# A nanobody interface on an actinomycete flavin reductase

## The starting complex

The target was a flavin reductase from Actinomycetes, possibly a single domain of the full protein. Enzymes of this kind use NAD(P)H to reduce flavins. The binder was a nanobody of 121 residues. All structures and binding effects described here came from computational prediction, not from experiment, and whether any of these designs really binds is unknown. Residues are numbered sequentially along each chain as shown.

Target sequence: MTTSTTTPDLSPAALRHTFGAFPTGIALIAANLNGKPTGMLASSFTTTSLQPPLAHISFDKSSTTWPSLRTAPLAGISILSTDNHRDIELLRRPTEHRFDGMTLTHHPGDALTLPNAIATFLVSPHEDIDTGDHITRFFRILEHSRRPNAEPLVFHNSAITALQQD

Starting binder sequence: QVQLQESGGGLVQPGGSLRLSCAASGRTFSINAASWFRQAPGKEREFVAVAMWGTGRTFYADSVQGRFTVSRDDAKNTVYLQMNSLKPEDTAVYYCAIFERSSGNTGEEYWGQGTQVTVSA

Predicted structure:
Amino acid sequence: MTTSTTTPDLSPAALRHTFGAFPTGIALIAANLNGKPTGMLASSFTTTSLQPPLAHISFDKSSTTWPSLRTAPLAGISILSTDNHRDIELLRRPTEHRFDGMTLTHHPGDALTLPNAIATFLVSPHEDIDTGDHITRFFRILEHSRRPNAEPLVFHNSAITALQQD
Amino acid sequence: QVQLQESGGGLVQPGGSLRLSCAASGRTFSINAASWFRQAPGKEREFVAVAMWGTGRTFYADSVQGRFTVSRDDAKNTVYLQMNSLKPEDTAVYYCAIFERSSGNTGEEYWGQGTQVTVSA
């Protein structure tokens, strides 16, 4: 009789499956760069600090959008609501058409937000940290707003859903 | 069409001061906000300051807080960046941007061409 030695399955696929158990919001981070709307959805938006007012997002180093977006000196972050389901459909389009026909709110510094978001932030880069296969960017929050009575979207098990109604 | 031009850049010694101006031609702006950015050689463009006159709030990058001040002169349709206690790290091309809110909760931002600031002994 032999006992086999097993190594814990720490593969990216196994980790991604387990990470999916943790529900998050969905955020759009966007800016107008060289006359072109640029942005991506992220499920890693995290509140970081109240004083100073900070949040962070982790960006996959393999992202084709992050290299452009990292150059934005100001950006908008939109926390998605149930009124944004159409915007999510549009944002899944190929990069060159991703924002075609999308209604966006323009802010100073060419920052972009969604008018139907549950919350928005105007942000500037604060610090970037190398976090393995991601870069984690901390943002200084310059302005924020929140819509009363909006309902958030939830990202869970790699799927977009909403809070359960009672 | 509207054109913005920055001026007031130049060579200055550490500890010195400069005032950059950003002036519009072509028409009078309803200046709702104004921003300053800078780009040093080999670096990404970075945020310096934004003044939001609708709310009365002004924000500065940590690296310039307490040394730089944004202001405007509505009669001259001009935005200023007063830079005091200048350091070699402030060496960059400085860009202004003016944000004008249009009807319908949208706006348009207009950029200048940049002015060089060099801080060296």
């Amino acid at each position: 009789m032999t006992t086999s030695t097993t190594t814990p399955d720490l593969s990216p696929a196994a980790l991604r499956h387990t990470f999916g158990a943790f529900p998050t919001g969905i955020a759009l981070i966007a800016a107008n760069l060289n006359g072109k709307p640029t942005g991506m959805l992220a499920s890693s938006f995290t509140t970081t600090s109240l004083q100073p007012p900070l949040a962070h997002i982790s960006f996959d180093k393999s992202s084709t959008t992050w290299p452009s977006l990292r150059t934005a000196p100001l950006a908008g972050i939109s926390i998605l609501s149930t009124d944004n389901h159409r915007d999510i459909e549009l944002l899944r389009r190929p990069t060159e058409h991703r924002f075609d026909g999308m209604t966006l709110t323009h802010h100073p510094g060419d920052a972009l937000t969604l008018p139907n978001a549950i919350a928005t932030f105007l942000v500037s880069p604060h610090e970037d940290i190398d976090t393995g296969d991601h870069i984690t960017r901390f943002f200084r929050i310059l302005e924020h707003s929140r819509r009363p009575n909006a309902e958030p979207l939830v990202f869970h098990n790699s799927a977009i859903t909403a809070l359960q109604q009672d | 069409q509207v054109q913005l031009q920055e001026s007031g850049g130049g060579l200055v010694q550490p500890g010195g001061s400069l005032r950059l101006s950003c002036a519009a031609s072509g028409r009078t702006f309803s200046i709702n906000a104004a921003s300053w950015f800078r780009q040093a050689p080999g670096k990404e463009r970075e945020f310096v300051a934004v003044a939001m006159w609708g709310t009365g709030r002004t924000f500065y990058a940590d690296s310039v807080q307490g040394r730089f001040t944004v202001s405007r002169d509505d009669a001259k349709n001009t935005v200023y960046l007063q830079m005091n206690s200048l350091k070699p790290e402030d060496t960059a091309v400085y860009y202004c941007a003016i944000f004008e809110r249009s009807s319908g909760n949208t706006g348009e931002e207009y950029w200048g061409q940049g002015t060089q600031v060099t801080v060296s002994a």

The modelled nanobody sat against target strands and the loops joining them, with a centre at His106, His107, Pro108, Gly109 and Asp110. Binder Ala33 in CDR1 and Phe99 in CDR3 packed on Pro108, and Phe99 also covered both histidines. Framework residues Phe37 and Phe47 lay against target Pro73 and Leu74, while Phe47 and Phe59 reached Leu142. Two salt bridges flanked this apolar area: binder Glu44 with target Arg70, and binder Asp62 with target Arg140. Binder Trp111 hydrogen-bonded to target Asp110. Binder Glu109 hydrogen-bonded to the backbone of Gly109 and Asp110, although its negative charge lay close to that of Asp110. Every mutation below was made in the binder.

## CDR2 and the end of CDR3

The first variant carried M52K, R57D and E109K. In the starting design, Met52 packed on target Glu143, Arg57 touched the same residue lightly, and Glu109 made the contacts described above. The variant was predicted to bind far more weakly, and the starting design remained the parent sequence. The model gave no dependable placement for the new side chains. R57D put a negative charge near Glu143, which may have contributed, but the three effects could not be separated.

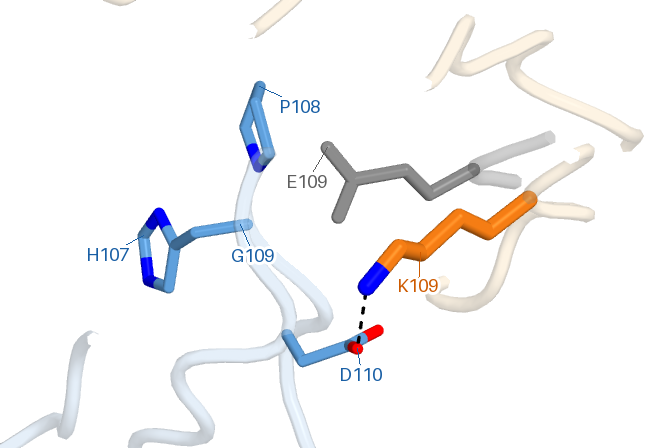
Close-up of E109K, with the old side chain in gray, the new one in orange and target residues His107, Pro108, Gly109 and Asp110 in blue. In every panel, a dashed line is a polar contact in that particular model; the discussion ignores those that don't recur across predictions.

The next variant combined M52Y with T106I. Met52 packed on target Glu143, whereas Thr106, in CDR3, had no steady partner. Predicted binding was greatly reduced, and the parent sequence was kept. With no reliable pose for either new residue, the contacts did not explain the loss.

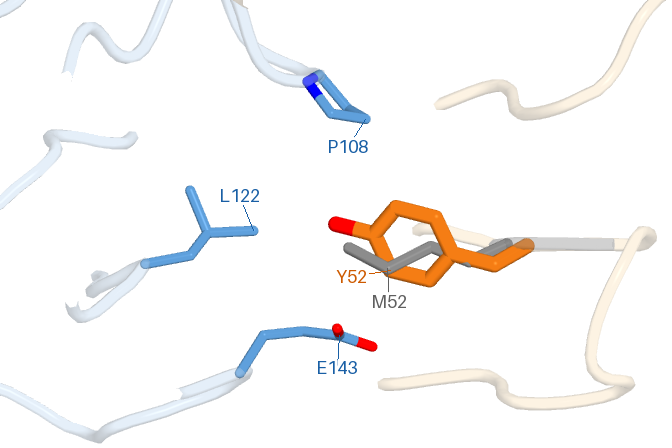
Close-up of M52Y, laid onto the pose of the earlier design, with target residues Pro108, Leu122 and Glu143.

M52Y and T106I were then joined by E109N, which replaced the charged Glu109 beside target Asp110 with a neutral amide. This variant, too, was predicted to weaken binding severely, so the parent sequence stayed unchanged. Again the binding arrangement could not be modelled with confidence. Removing the like charge was evidently not enough in this combination.

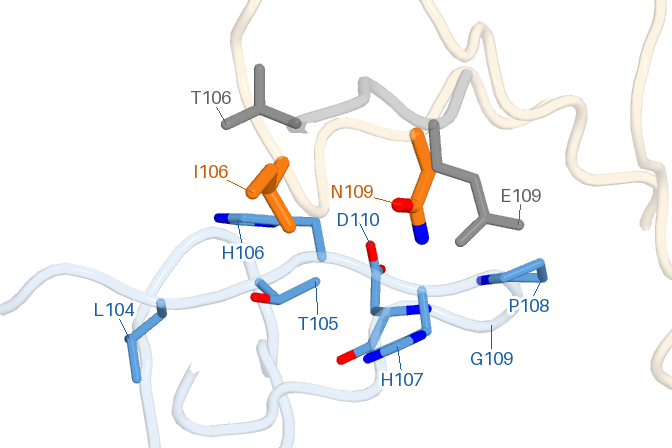
Close-up of E109N and T106I, laid onto the pose of the earlier design, with target residues Leu104, Thr105, His106, His107, Pro108, Gly109 and Asp110.

Another variant kept M52Y and E109N but left Thr106 in place and added G104P. Gly104, also in CDR3, had made no steady contact with the target. Here the modelled interaction became far stronger, and the variant became the new parent sequence. Tyr52 packed on target Pro108 as well as Glu143. Asn109 hydrogen-bonded to the backbone of His107 and Gly109 and to Asp110, and Trp111 gained packing on Gly109. A likely reason is that the neutral amide kept polar contacts without placing a negative charge beside Asp110. Pro104 still touched nothing steadily, so its share of the gain remained unclear.

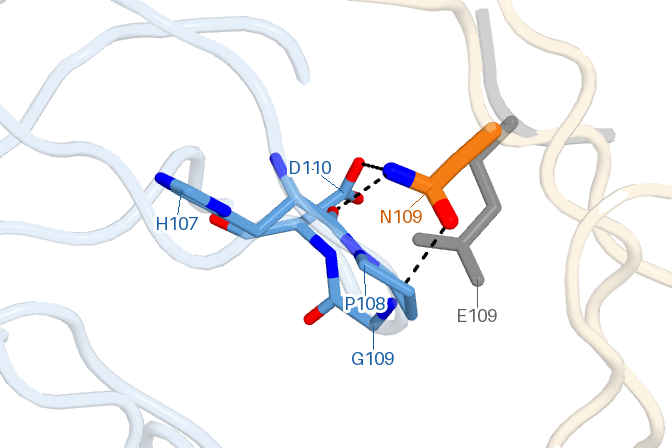
Close-up of E109N, with target residues His107, Pro108, Gly109 and Asp110.

## The surface around Pro108

In the new parent sequence, Ala33 packed on target Pro108 and Gly107 lightly touched His106. A variant with A33N and G107A altered both positions. It was predicted to impair binding by a large margin and was not carried forward. Neither new residue had a trustworthy modelled position. Asparagine may have suited the apolar face of Pro108 less well than alanine, though G107A could also have contributed.

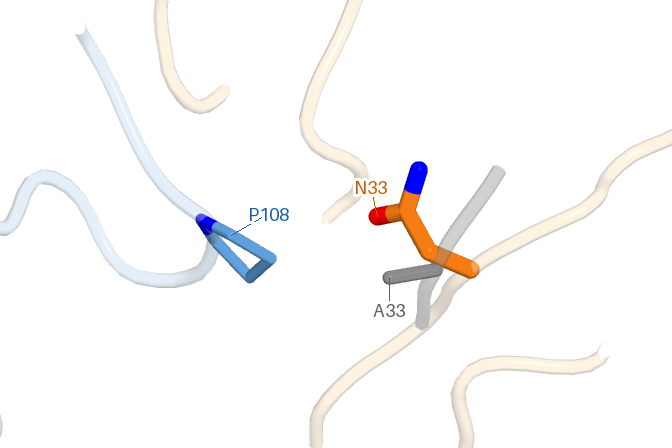
Close-up of A33N, laid onto the pose of the earlier design, with target residue Pro108.

S35R, Y52K and T106S came next. Ser35 made slight contact with target Pro108 and Gly109, Tyr52 packed on Pro108 and Glu143, and Thr106 brushed His106. Predicted binding fell sharply, leaving the parent sequence as it was. The model did not resolve a reliable interface. The large, charged arginine may have fitted poorly where a small serine had been, but the variant did not isolate this effect.

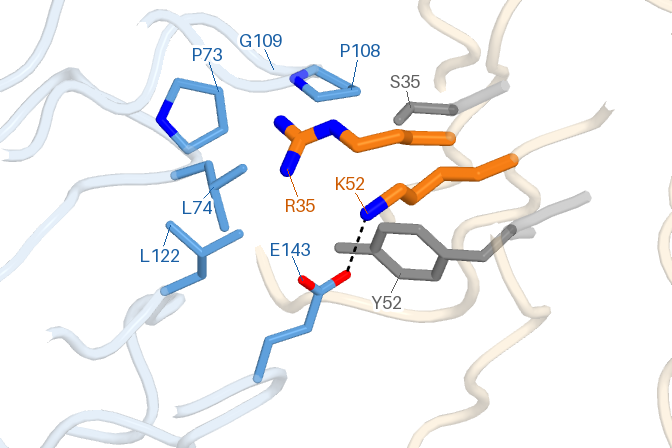
Close-up of Y52K and S35R, with target residues Pro73, Leu74, Pro108, Gly109, Leu122 and Glu143.

A further variant contained F99L, T106N and N109E. Phe99 packed on target His106, His107 and Pro108, Thr106 touched His106 lightly, and Asn109 held its hydrogen bonds around Gly109 and Asp110. The variant was predicted to bind much more weakly, and the parent sequence was retained. No firm contacts could be assigned to the replacements. N109E restored a negative charge near Asp110, a plausible but unisolated contributor.

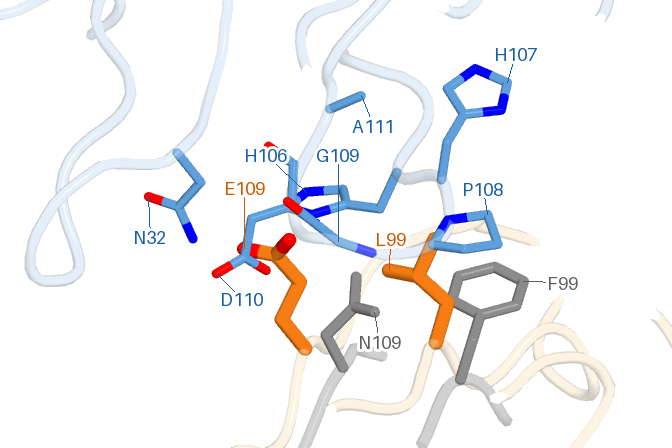
Close-up of N109E and F99L, laid onto the pose of the earlier design, with target residues Asn32, His106, His107, Pro108, Gly109, Asp110 and Ala111.

## The CDR3 tip beside His106

Y52F, T106V and G107V were tested together. Tyr52 packed on target Pro108 and Glu143, while Thr106 and Gly107 both lay at the edge of His106. The modelled interaction became far weaker, and the parent sequence did not change. The new side chains lacked a confident placement. Y52F kept the aromatic ring, and the contacts did not show which mutation was responsible.

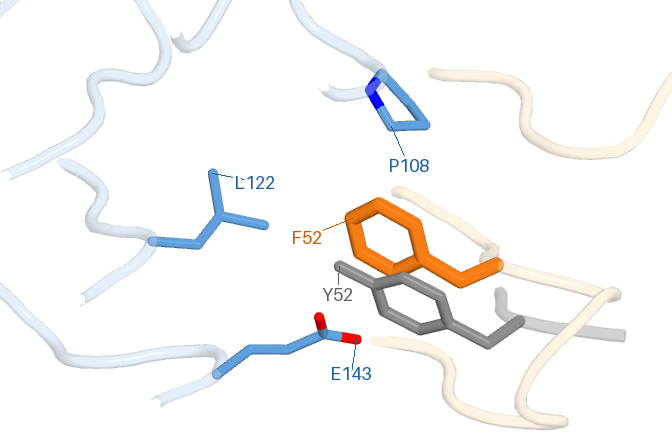
Close-up of Y52F, with target residues Pro108, Leu122 and Glu143.

The following variant had only T106A and G107H, both at positions in slight contact with target His106. It, too, was predicted to weaken binding greatly and was set aside. Its interface was not modelled dependably. G107H introduced a large side chain where glycine had none, which may have crowded this edge, although T106A changed at the same time.

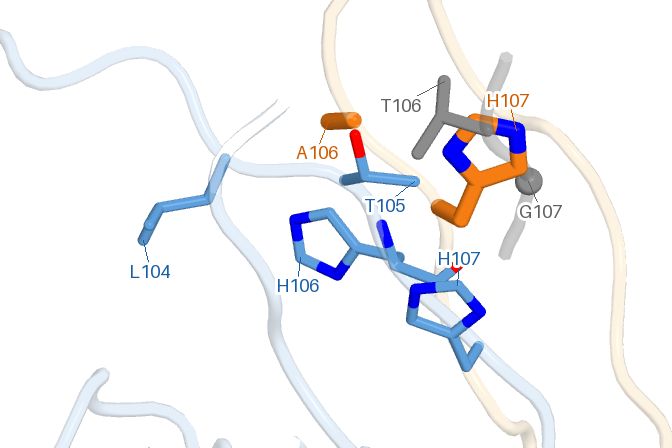
Close-up of G107H and T106A, laid onto the pose of the earlier design, with target residues Leu104, Thr105, His106 and His107.

F99L, T106L and G107P changed Phe99, which packed on target His106, His107 and Pro108, along with the two residues that touched His106 lightly. Predicted binding was again much reduced, so the parent sequence stood. The new contacts remained unresolved. Leucine lacks the aromatic ring that Phe99 set against the histidines and proline, a possible factor among the three changes.

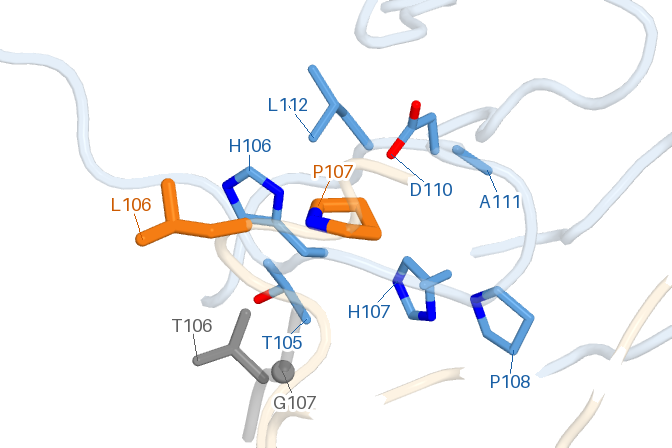
Close-up of T106L and G107P, laid onto the pose of the earlier design, with target residues Thr105, His106, His107, Pro108, Asp110, Ala111 and Leu112.

## Tyr52 and Asn109 together

Y52I and N109Q changed two residues with broad contacts: Tyr52 on target Pro108 and Glu143, and Asn109 on the stretch from His107 to Asp110. The variant was predicted to impair binding strongly and did not replace the parent sequence. This time the contacts could be read. Ile52 packed only on Glu143. Gln109 kept a hydrogen bond to the backbone of Gly109 and packed on Asp110, but the bonds to the His107 backbone and to Asp110 were gone. Phe59 lost packing on Glu143, and Trp111 lost packing on Gly109. The longer glutamine may have fitted less well than asparagine, even with the same amide group.

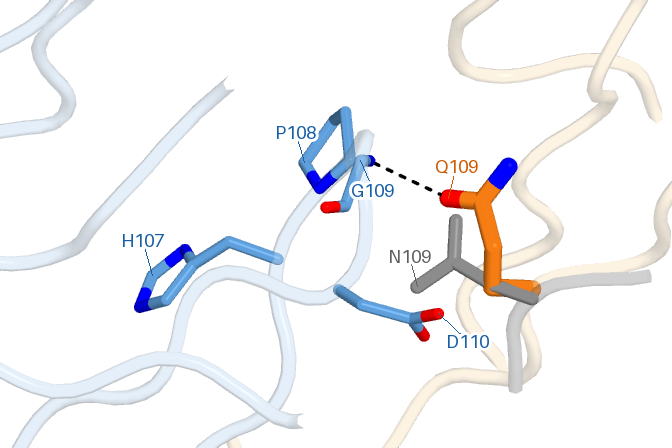
Close-up of N109Q, with target residues His107, Pro108, Gly109 and Asp110.

## CDR3 positions away from the contact surface

S102L and E108R altered two CDR3 residues that had no steady contact with the target. The variant was predicted to strengthen binding plainly, and it became the parent sequence. Leu102 and Arg108 still made no steady contact themselves, but nearby Arg101 gained a hydrogen bond to the backbone of target His106. The contacts did not reveal how the two mutations produced the improvement, or which mattered more.

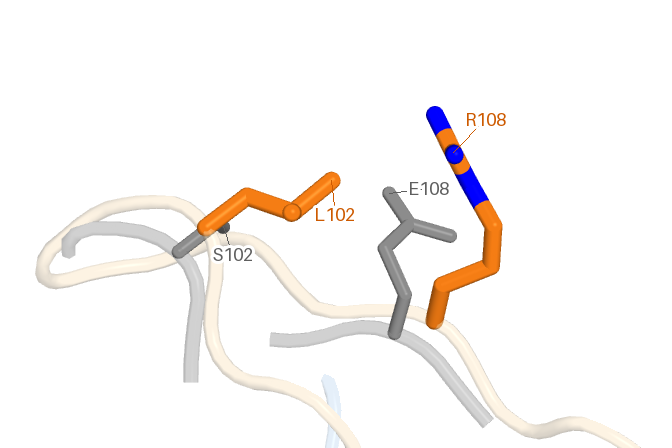
Close-up of S102L and E108R, with no target residue close enough to be drawn.

## Loop edges in CDR1, CDR2 and CDR3

From this parent sequence, N32D and T106I were combined. Asn32, in CDR1, had no steady target contact, and Thr106 touched target His106 lightly. Predicted binding was essentially unchanged, so the parent sequence was kept. Asp32 remained without a partner, Ile106 still grazed His106, and the backbone of Gly107 gained a hydrogen bond to His106. That added bond brought no evident predicted benefit.

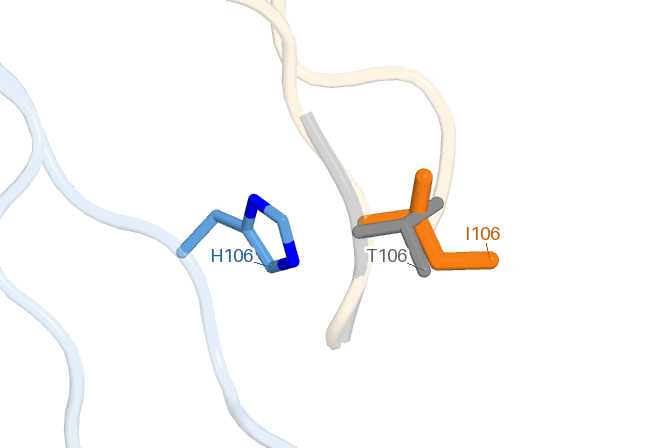
Close-up of T106I, with target residue His106.

Adding G54S to N32D and T106I extended the change to CDR2, where Gly54 had no steady target contact. The variant was predicted to bind about as tightly as its parent, which was retained. Asp32 and Ser54 made no steady contacts, and Ile106 lost the light touch on target His106. The Gly107 backbone again gained its hydrogen bond to His106. The small contact changes matched the level outcome.

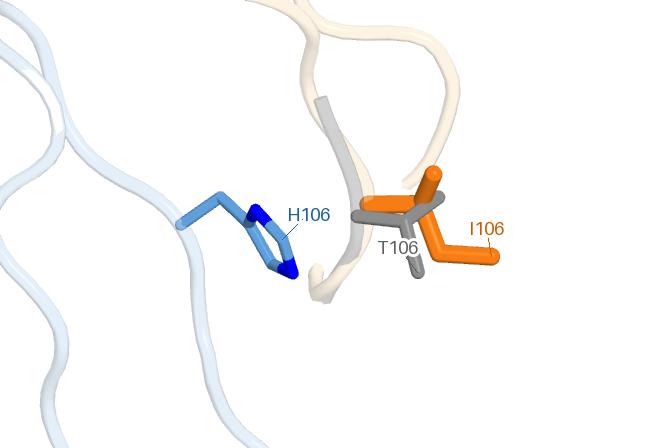
Close-up of T106I in the variant that also carried N32D and G54S, with target residue His106.

F29I and G54S affected a CDR1 residue and a CDR2 residue, neither in steady contact with the target. The modelled interaction was neither clearly stronger nor clearly weaker, and the parent sequence remained in place. Both replacements stayed clear of the target. Elsewhere, Arg45 gained packing on target Pro73, while Arg101 lost its hydrogen bond to the His106 backbone. These changes may have offset each other.

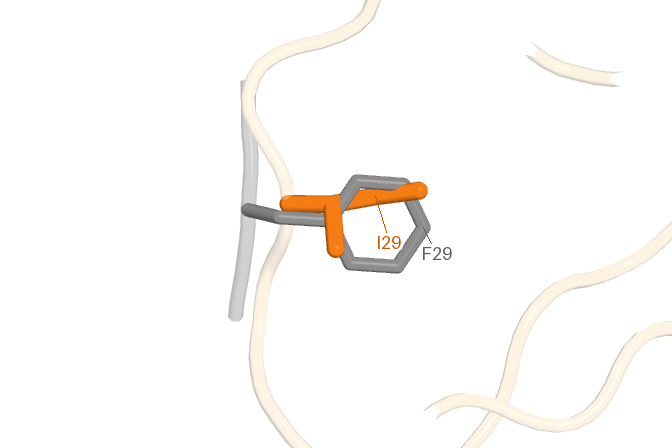
Close-up of F29I, with no target residue close enough to be drawn.

Finally, F29I and G54S were joined by T106I, which changed the residue lightly touching target His106. Predicted binding held steady, and the parent sequence was not replaced. None of the three new side chains made a steady target contact, consistent with the small effect.

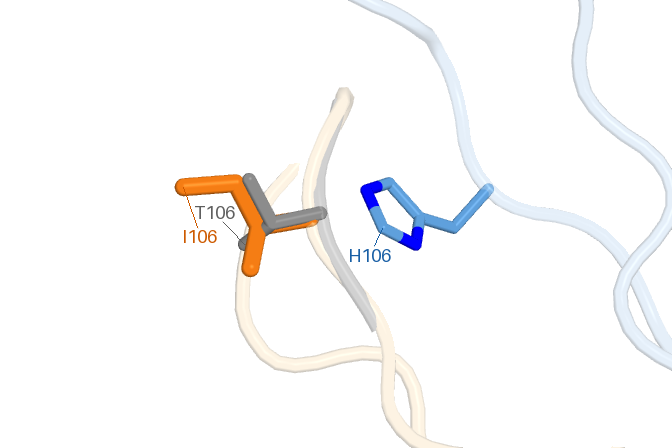
Close-up of T106I in the variant that also carried F29I and G54S, with target residue His106.

## The final complex and what the target favours

The best design was therefore the parent sequence carrying M52Y, S102L, G104P, E108R and E109N. It was predicted to bind far more tightly than the starting design.

Final binder sequence: QVQLQESGGGLVQPGGSLRLSCAASGRTFSINAASWFRQAPGKEREFVAVAYWGTGRTFYADSVQGRFTVSRDDAKNTVYLQMNSLKPEDTAVYYCAIFERLSPNTGRNYWGQGTQVTVSA

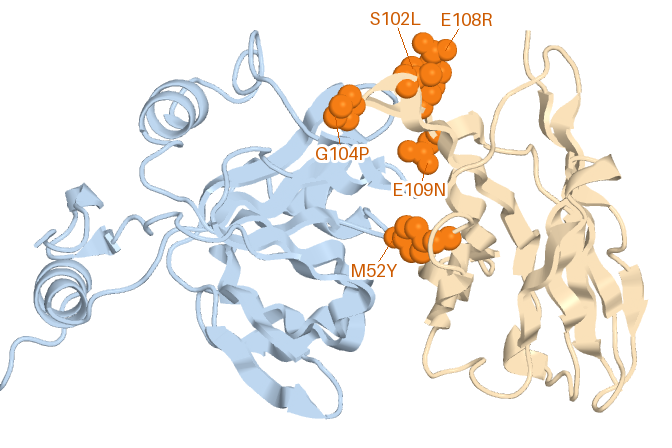
The whole final complex, with the target in pale blue, the binder in pale orange and the side chains that differ from the start shown as orange spheres.

The predictions favoured a binder that covered target Pro108 and its neighbouring histidines with apolar and aromatic side chains. Phe99 filled this role, with small Ala33 beside it; replacements at both positions accompanied large losses, but always alongside other mutations. At position 52, tyrosine bridged Pro108 and Glu143 in the successful combination. Lysine, phenylalanine and isoleucine all appeared in much weaker variants, though none was tested alone.

Position 109 favoured a short, neutral, polar side chain able to hydrogen-bond around Gly109 and Asp110. Asparagine did this in the best design, yet it did not suffice without the right companions. Glutamic acid is best avoided there because of Asp110, and lysine and glutamine also accompanied large predicted losses. Glycine was the safest choice at position 107, since alanine, valine, histidine and proline all occurred in much weaker variants. Position 106 depended on context: isoleucine accompanied losses early on but was tolerated in the final background.

The framework contacts were never mutated, so their importance is inferred from the model alone. They suggest keeping Phe37, Phe47 and Phe59 against the apolar surface, Glu44 opposite target Arg70, Asp62 opposite target Arg140, and Trp111 beside Asp110. Finally, S102L with E108R showed that residues without direct contact can still matter to predicted binding, even when the contacts do not explain how.